Recognition of a charged helical surface by a nanobody

A surface that mixes charged and apolar side chains poses a double problem. Its apolar groups are readily shielded from water, but any charge buried along with them gives up its hydration and needs a partner in return. The site in this study, on a ribbon-helix-helix CopG domain-containing protein from an unclassified Caudoviricetes virus, was of this kind, with glutamate and lysine lying among alanine and leucine on a largely helical surface.

The target sequence was: MTGIRVYTLLTPGQKAELTALAAKLDRSVSYLIGRAIKDHIGGRARYSSAEATKKVFTRTDKETADRVKAVAAANSVHEWEVVNAAVETYLEAQN

The starting binder, a nanobody of 113 residues, was: DVQLVESGGGLVQPGGSLRLSCAASESISGIYIMAWYRQGPGEQRELVAVIFDNGVTGYADSVKGRFTISRDNAKNMVYLLMSNLRPEDTAVYYCNRARHRPWGQGTQVTVSS

A model of the two together, with the target as the first chain:
């Protein structure tokens, strides 16, 4: 049980799509959230706040967790919103 | 531009079943994710089900075990089989490529006694 726990809130639609993608790729939802953070953090000018109600977690390294914190501070949003935006960008890139 | 036309909606009693159809104007075999969404009265549009090009599916928690999405690439059709319908399933249902616009007209499903 290593790494730093990072959470986000997903809309029901985001969760359904991410869960289906995880099954397609034979990976966990947690793994895909970790990939989304590493690959897509800071890639959006806009952060979602509406209807995100499904809490999900991942574990990541200190550098990545610190980047989430830094991006959240720079944009005056919660850390979970930064992760949500990264997940959204990741899902868009899949389609 | 792929045009998508939803059909098969109607009035149905609670516990009933309905199959929605989505006819595409062009081949869907190259489309990675097809999806059904719905928008109930005064509600925001929500994702209901997705189906990938290889047949893997995903569902919103509210419809799992009751709804089945399928696609027939040869006929350029996507379907949503809805079983054990409830009043809260009342909505306009839309078919689309996941995360794409614009939306079609949709098909109205009304579940009422």
């Amino acid at each position: 049980m290593t790494g730093i726990r990072v959470y986000t809130l997903l809309t029901p639609g985001q969760k359904a799509e991410l869960t289906a993608l995880a099954a397609k790729l034979d990976r966990s939802v947690s793994y895909l959230i970790g990939r989304a953070i590493k690959d897509h953090i800071g890639g959006r000018a806009r952060y979602s706040s509406a209807e995100a109600t499904k809490k999900v977690f991942t574990r990541t390294d200190k550098e990545t967790a610190d980047r989430v914190k830094a991006v959240a501070a720079a944009n005056s949003v919660h850390e979970w919103e930064v992760v949500n935006a990264a997940v959204e960008t990741y899902l868009e890139a899949q389609n | 531009d792929v045009q998508l036309v939803e059909s098969g909606g109607g009035l149905v009693q609670p516990g009933g079943s309905l199959r929605l159809s989505c006819a595409a104007s062009e081949s869907i075999s190259g489309i990675y994710i097809m999806a059904w969404y719905r928008q109930g009265p005064g509600e925001q549009r929500e994702l209901v089900a997705v189906i990938f090009d290889n047949g893997v599916t995903g569902y919103a928690d509210s419809v799992k075990g009751r709804f089945t999405i399928s696609r027939d690439n040869a006929k350029n059709m996507v379907y949503l089989l809805m079983s054990n319908l409830r009043p809260e399933d009342t909505a306009v249902y839309y078919c689309n490529r996941a995360r794409h616009r614009p939306w079609g007209q949709g098909t109205q499903v009304t579940v009422s006694s």

Residues are numbered sequentially along each chain, without an antibody numbering scheme. Every structure and every conclusion about binding here came from computation rather than measurement. The starting nanobody could not be placed reliably on the target. Each trial made one or two substitutions in the working design, the best so far, and was judged against it.

The first trial made I33→R and M34→I in CDR1, and binding was predicted to improve greatly. The nanobody now took up a defined position, with R33 forming a salt bridge to target E17 and resting against target N95, while I34 made no lasting contact. Charge pairing was a plausible source of the gain, although the two substitutions were not tested apart. Both entered the working design.

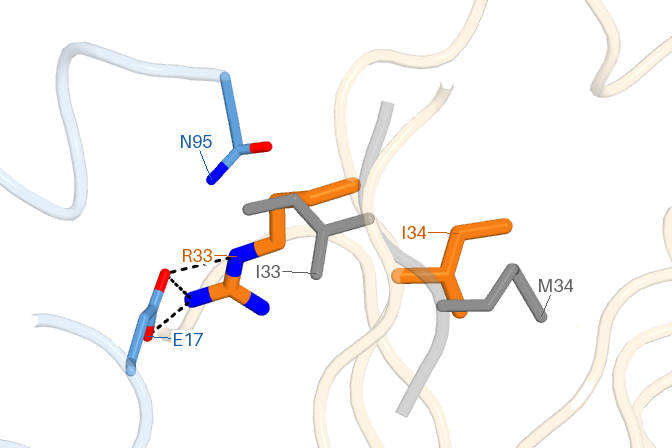
I33→R and M34→I near target E17 and N95, with old side chains in gray, new ones in orange and target residues in blue. In every panel, a dashed line is a polar contact in that particular model; the text counts only contacts that most of the models share.

For Y32→L, also in CDR1, the computation gave much weaker binding. The tyrosine had lain against target L21, K24 and Q94, and with leucine no dependable complex emerged. Leucine kept the hydrophobic character but probably lacked the reach and flat face needed to cover this partly polar patch.

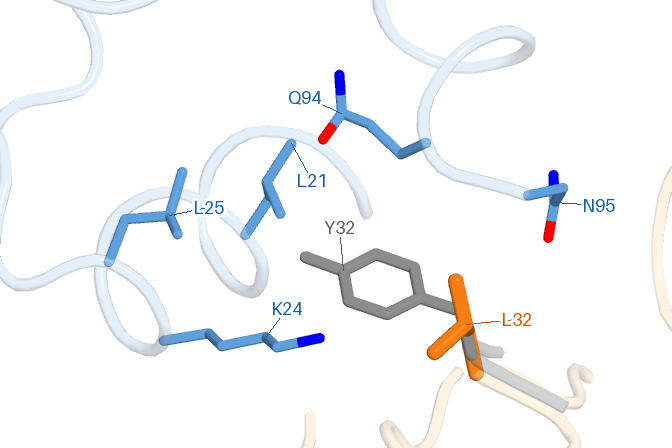
Y32→L with target L21, K24, L25, Q94 and N95.

D53→W in CDR2 seemed, in the model, to hurt binding severely. The aspartate had formed a salt bridge with target K24. Tryptophan removed that countercharge and added considerable bulk, and either change could explain why the nanobody no longer settled in place.

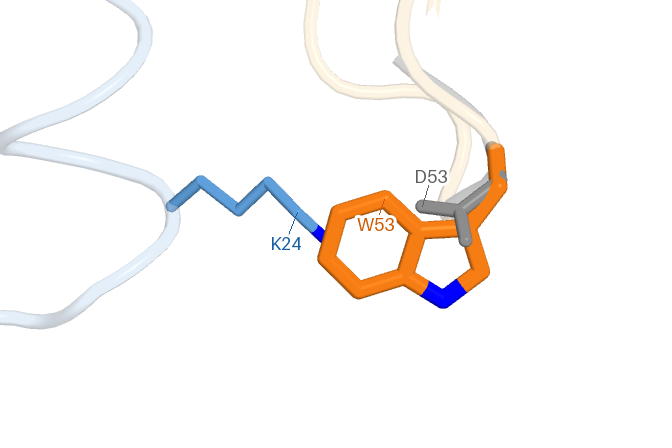
D53→W beside target K24, with the variant laid onto the earlier design's pose.

With G58→L in CDR2 and A98→N in CDR3, predicted binding was badly compromised. G58 had only grazed target A16 and A20, and A98 had rested on target N95. The binding mode became uncertain, perhaps because a larger side chain crowded the interface, but the loss could not be assigned to either substitution.

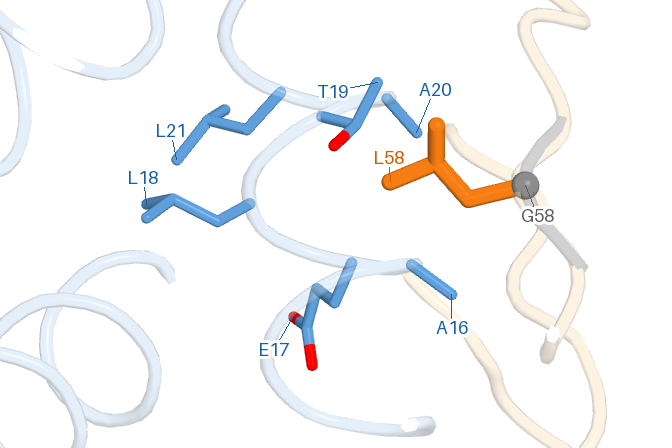
G58→L near target A16, E17 and A20, with the variant laid onto the earlier design's pose.

Computed binding was far weaker for N54→R in CDR2. The asparagine had lain against target K24, whereas the arginine variant had no well-defined position. A long, positively charged side chain may have been both too large for this place and unwelcome beside a lysine.

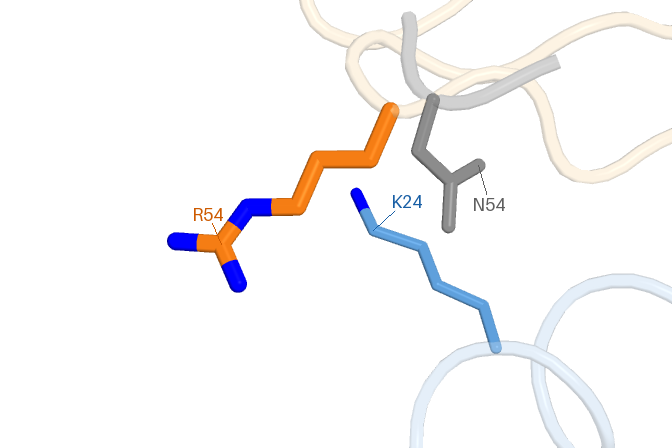
N54→R beside target K24.

The pair Y32→A and R99→I appeared very damaging to modelled binding, and left no credible complex. Alanine gave up the ring that covered target L21, K24 and Q94. Isoleucine replaced a CDR3 arginine that had formed a salt bridge with target E88 and had both touched target E92 and made a backbone hydrogen bond with it. Either loss might have been enough.

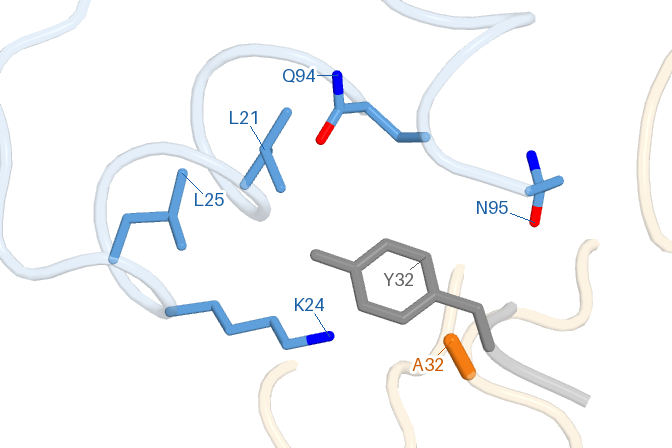
Y32→A with target L21, K24, L25, Q94 and N95.

When R33→S and N54→Y were made together, binding was expected to suffer greatly. Serine could not reproduce the salt bridge to target E17, and tyrosine put a large ring where asparagine had met target K24. The nanobody lost its defined placement, and the shares of the two substitutions could not be separated.

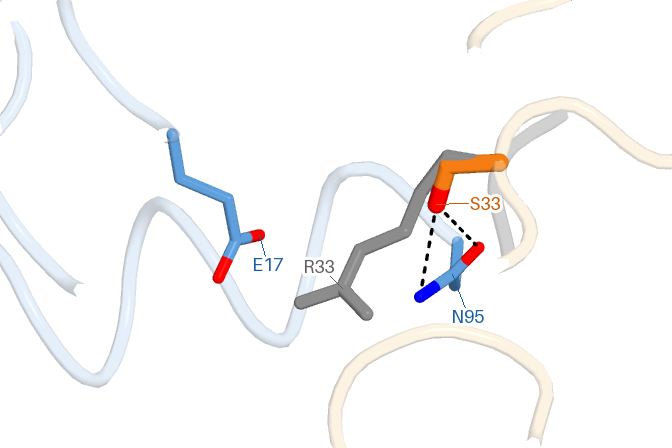
R33→S with target E17 and N95.

The calculation for Y59→F, at the end of CDR2, gave weaker binding. Both rings merely brushed target A16, so the contacts did not explain the cost of removing the hydroxyl group. The tyrosine stayed.

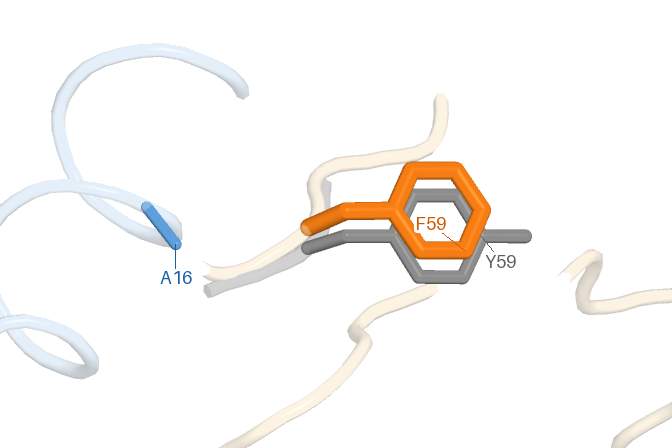
Y59→F near target A16.

R99→N, made alone, looked strongly harmful in the prediction. The arginine's contacts with target E88 and E92 gave way to an unresolved binding mode. Asparagine could still donate hydrogen bonds, but it was short and neutral, which suggested that this acidic stretch of helix called for charge, reach or both.

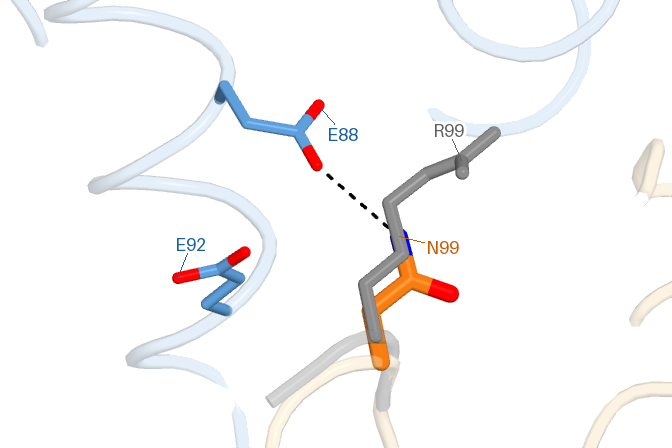
R99→N with target E88 and E92.

With V56→I in CDR2, predicted binding improved. Valine and isoleucine both sat against target A20 and K24. The extra carbon probably filled the space over the alanine and the hydrocarbon stem of the lysine more completely, while keeping the branched shape. I56 was carried forward into the working design.

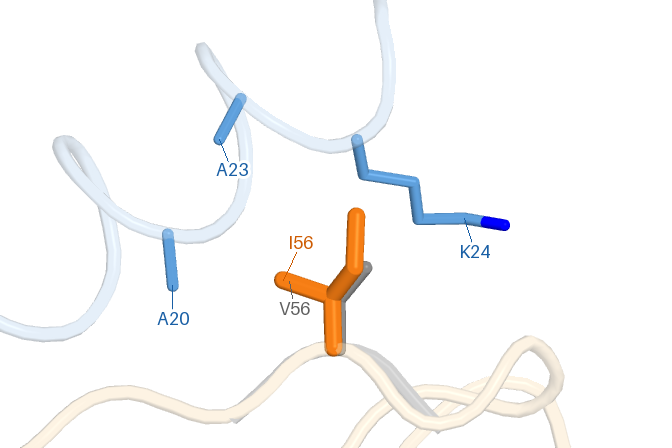
V56→I with target A20, A23 and K24.

For N54→I, computed binding fell sharply, and the contact with target K24 gave way to an uncertain placement. Isoleucine carried no charge, so repulsion could not be the whole account of this position. Arginine, tyrosine and isoleucine were all bulkier than asparagine, whose small amide may have suited the space or supported the turn of CDR2.

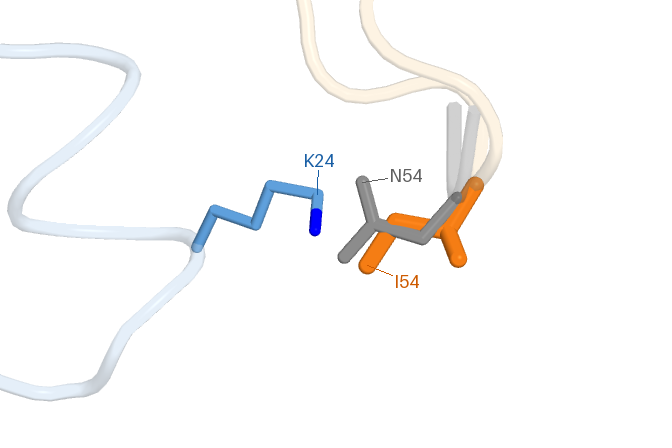
N54→I beside target K24.

R33→Y appeared to weaken modelled binding greatly, with no reliable complex remaining. Tyrosine offered a large surface and a hydroxyl group, but no countercharge for target E17. Since isoleucine and serine here had also occurred only in designs that failed to settle, the positive charge seemed the likely requirement.

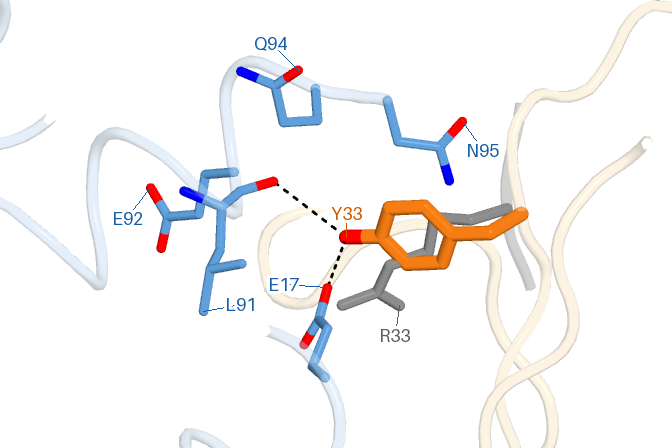
R33→Y with target E17, L91, E92, Q94 and N95.

When R101→P was made in CDR3, binding was predicted to be much improved. The arginine had only skimmed target N95, and the proline made no steady contact, but the neighbouring interface rearranged. Binder R33, R97 and A98 let go of N95, which now lay against binder Y32. R33 also nestled against target E17 and gained a hydrogen bond to the backbone of target L91. Proline restricts backbone rotation, so it may have held CDR3 in a shape that seated the other residues better. P101 joined the working design.

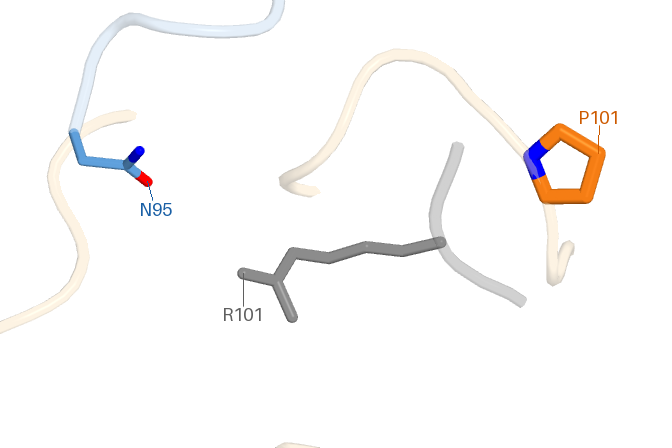
R101→P near target N95.

The computation gave far weaker binding for R99→T. In the working design, R99 now formed salt bridges with target E17 and E88 and lay against E17, L91 and E92. A short, neutral threonine presumably could not span the two helices that carried these residues, and the placement became unreliable.

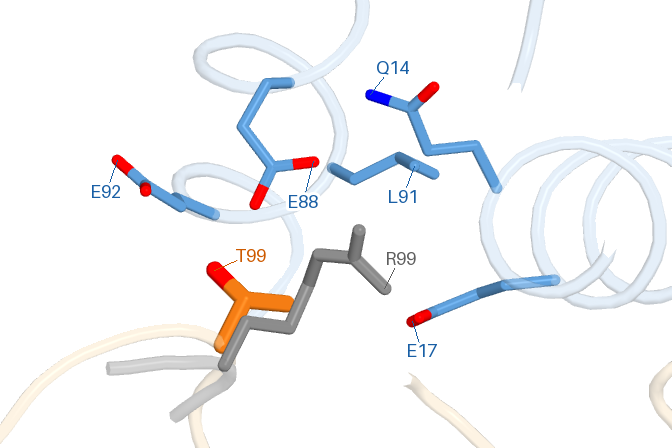
R99→T with target Q14, E17, E88, L91 and E92.

Y32→K seemed to hurt predicted binding, though the complex persisted. Where tyrosine had covered target L21, K24, Q94 and N95, lysine left L21 and only glanced off the others. Binder R33 also lost its close fit against E17 and its hydrogen bonds to the backbone of L91 and Q94. The broad ring, which leucine and alanine also lacked, thus appeared both to cover the target and to help position its neighbour.

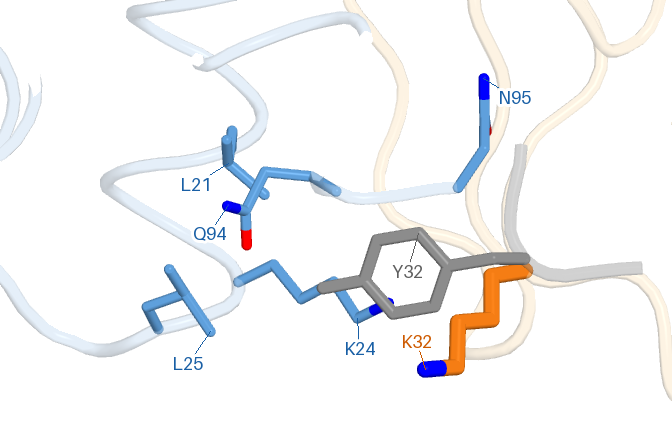
Y32→K with target L21, K24, L25, Q94 and N95.

With R33→K, binding was expected to be essentially unchanged. Lysine kept the contact and salt bridge with target E17 and the hydrogen bonds to the backbone of L91 and Q94, although binder R99 no longer lay closely against E17. A long cationic side chain evidently sufficed, with or without a guanidinium group. The working design retained arginine.

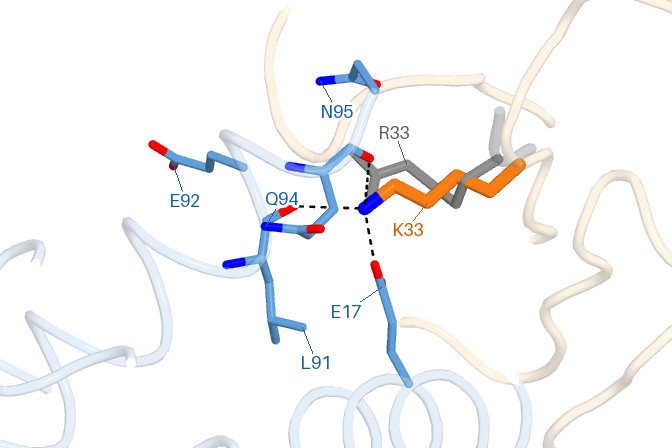
R33→K with target E17, L91, E92, Q94 and N95.

Computed binding was much weaker for R99→Q, and no trustworthy complex was found. Glutamine reached farther than asparagine or threonine but could not replace the salt bridges to target E17 and E88. Every replacement tried here was both neutral and shorter than arginine, so charge was the likely need, though length could not be excluded.

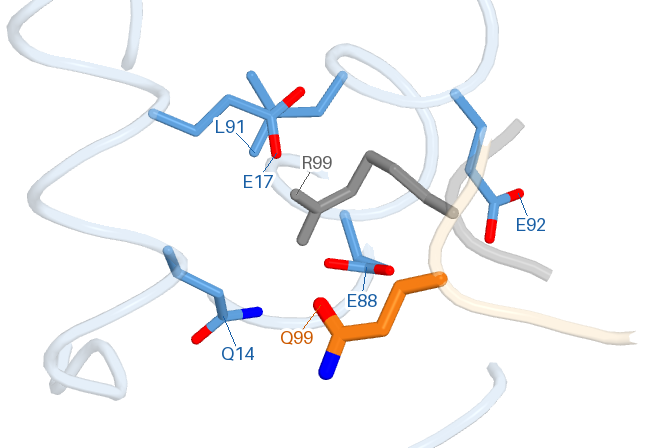
R99→Q with target Q14, E17, E88, L91 and E92.

F52→R in CDR2 looked severely detrimental in the model. The phenylalanine had covered target A20, L21 and K24, and without it the nanobody found no definite position. Arginine probably paid for bringing a charge onto an apolar patch with a lysine at its edge.

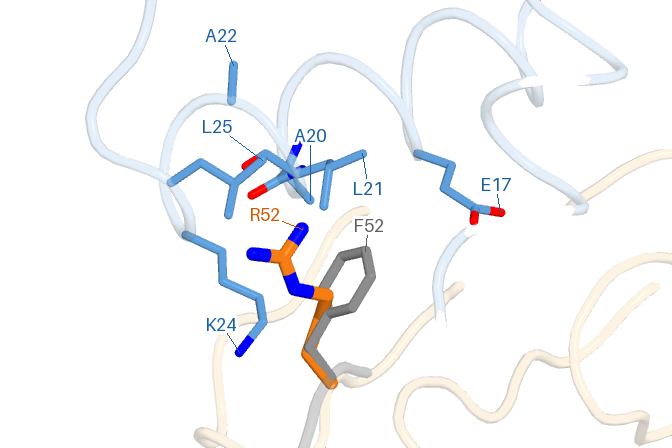
F52→R with target E17, A20, L21 and K24, with the variant laid onto the earlier design's pose.

The best design overall carried I33→R, M34→I, V56→I and R101→P. It was predicted to bind far better than the starting nanobody, through a confidently modelled interface.

Its sequence was: DVQLVESGGGLVQPGGSLRLSCAASESISGIYRIAWYRQGPGEQRELVAVIFDNGITGYADSVKGRFTISRDNAKNMVYLLMSNLRPEDTAVYYCNRARHPPWGQGTQVTVSS

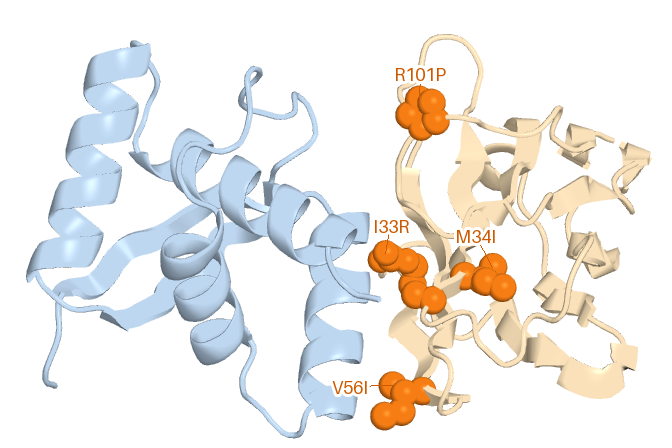
The final complex, with the target in pale blue, the binder in pale orange and side chains that differ from the start as orange spheres.

The predictions favored a binder that met the target's acidic region with long, positively charged side chains. Arginine or lysine at binder position 33 paired with target E17 and hydrogen-bonded to the backbone of L91 and Q94, while arginine at 99 linked E17 and E88. On the adjoining patch around target A20, L21 and K24, they favored the aromatic rings of binder Y32 and F52 and isoleucine at 56, with D53 balancing the lysine and a small asparagine at 54. Proline at 101 was favored as well, apparently for its effect on the loop.

Further contacts in the model went untested. Binder L47 lay against target G13 and E17, V50 against E17, A60 against P12 and H100 against E92. Binder D61 formed a salt bridge with target K54, whereas binder E46 sat near the like charge of target E51. The changes that the predictions disfavored were neutral residues at 33 or 99, loss of the rings at 32 or 52, loss of the hydroxyl at 59, and bulky or cationic replacements for D53 or N54 beside target K24.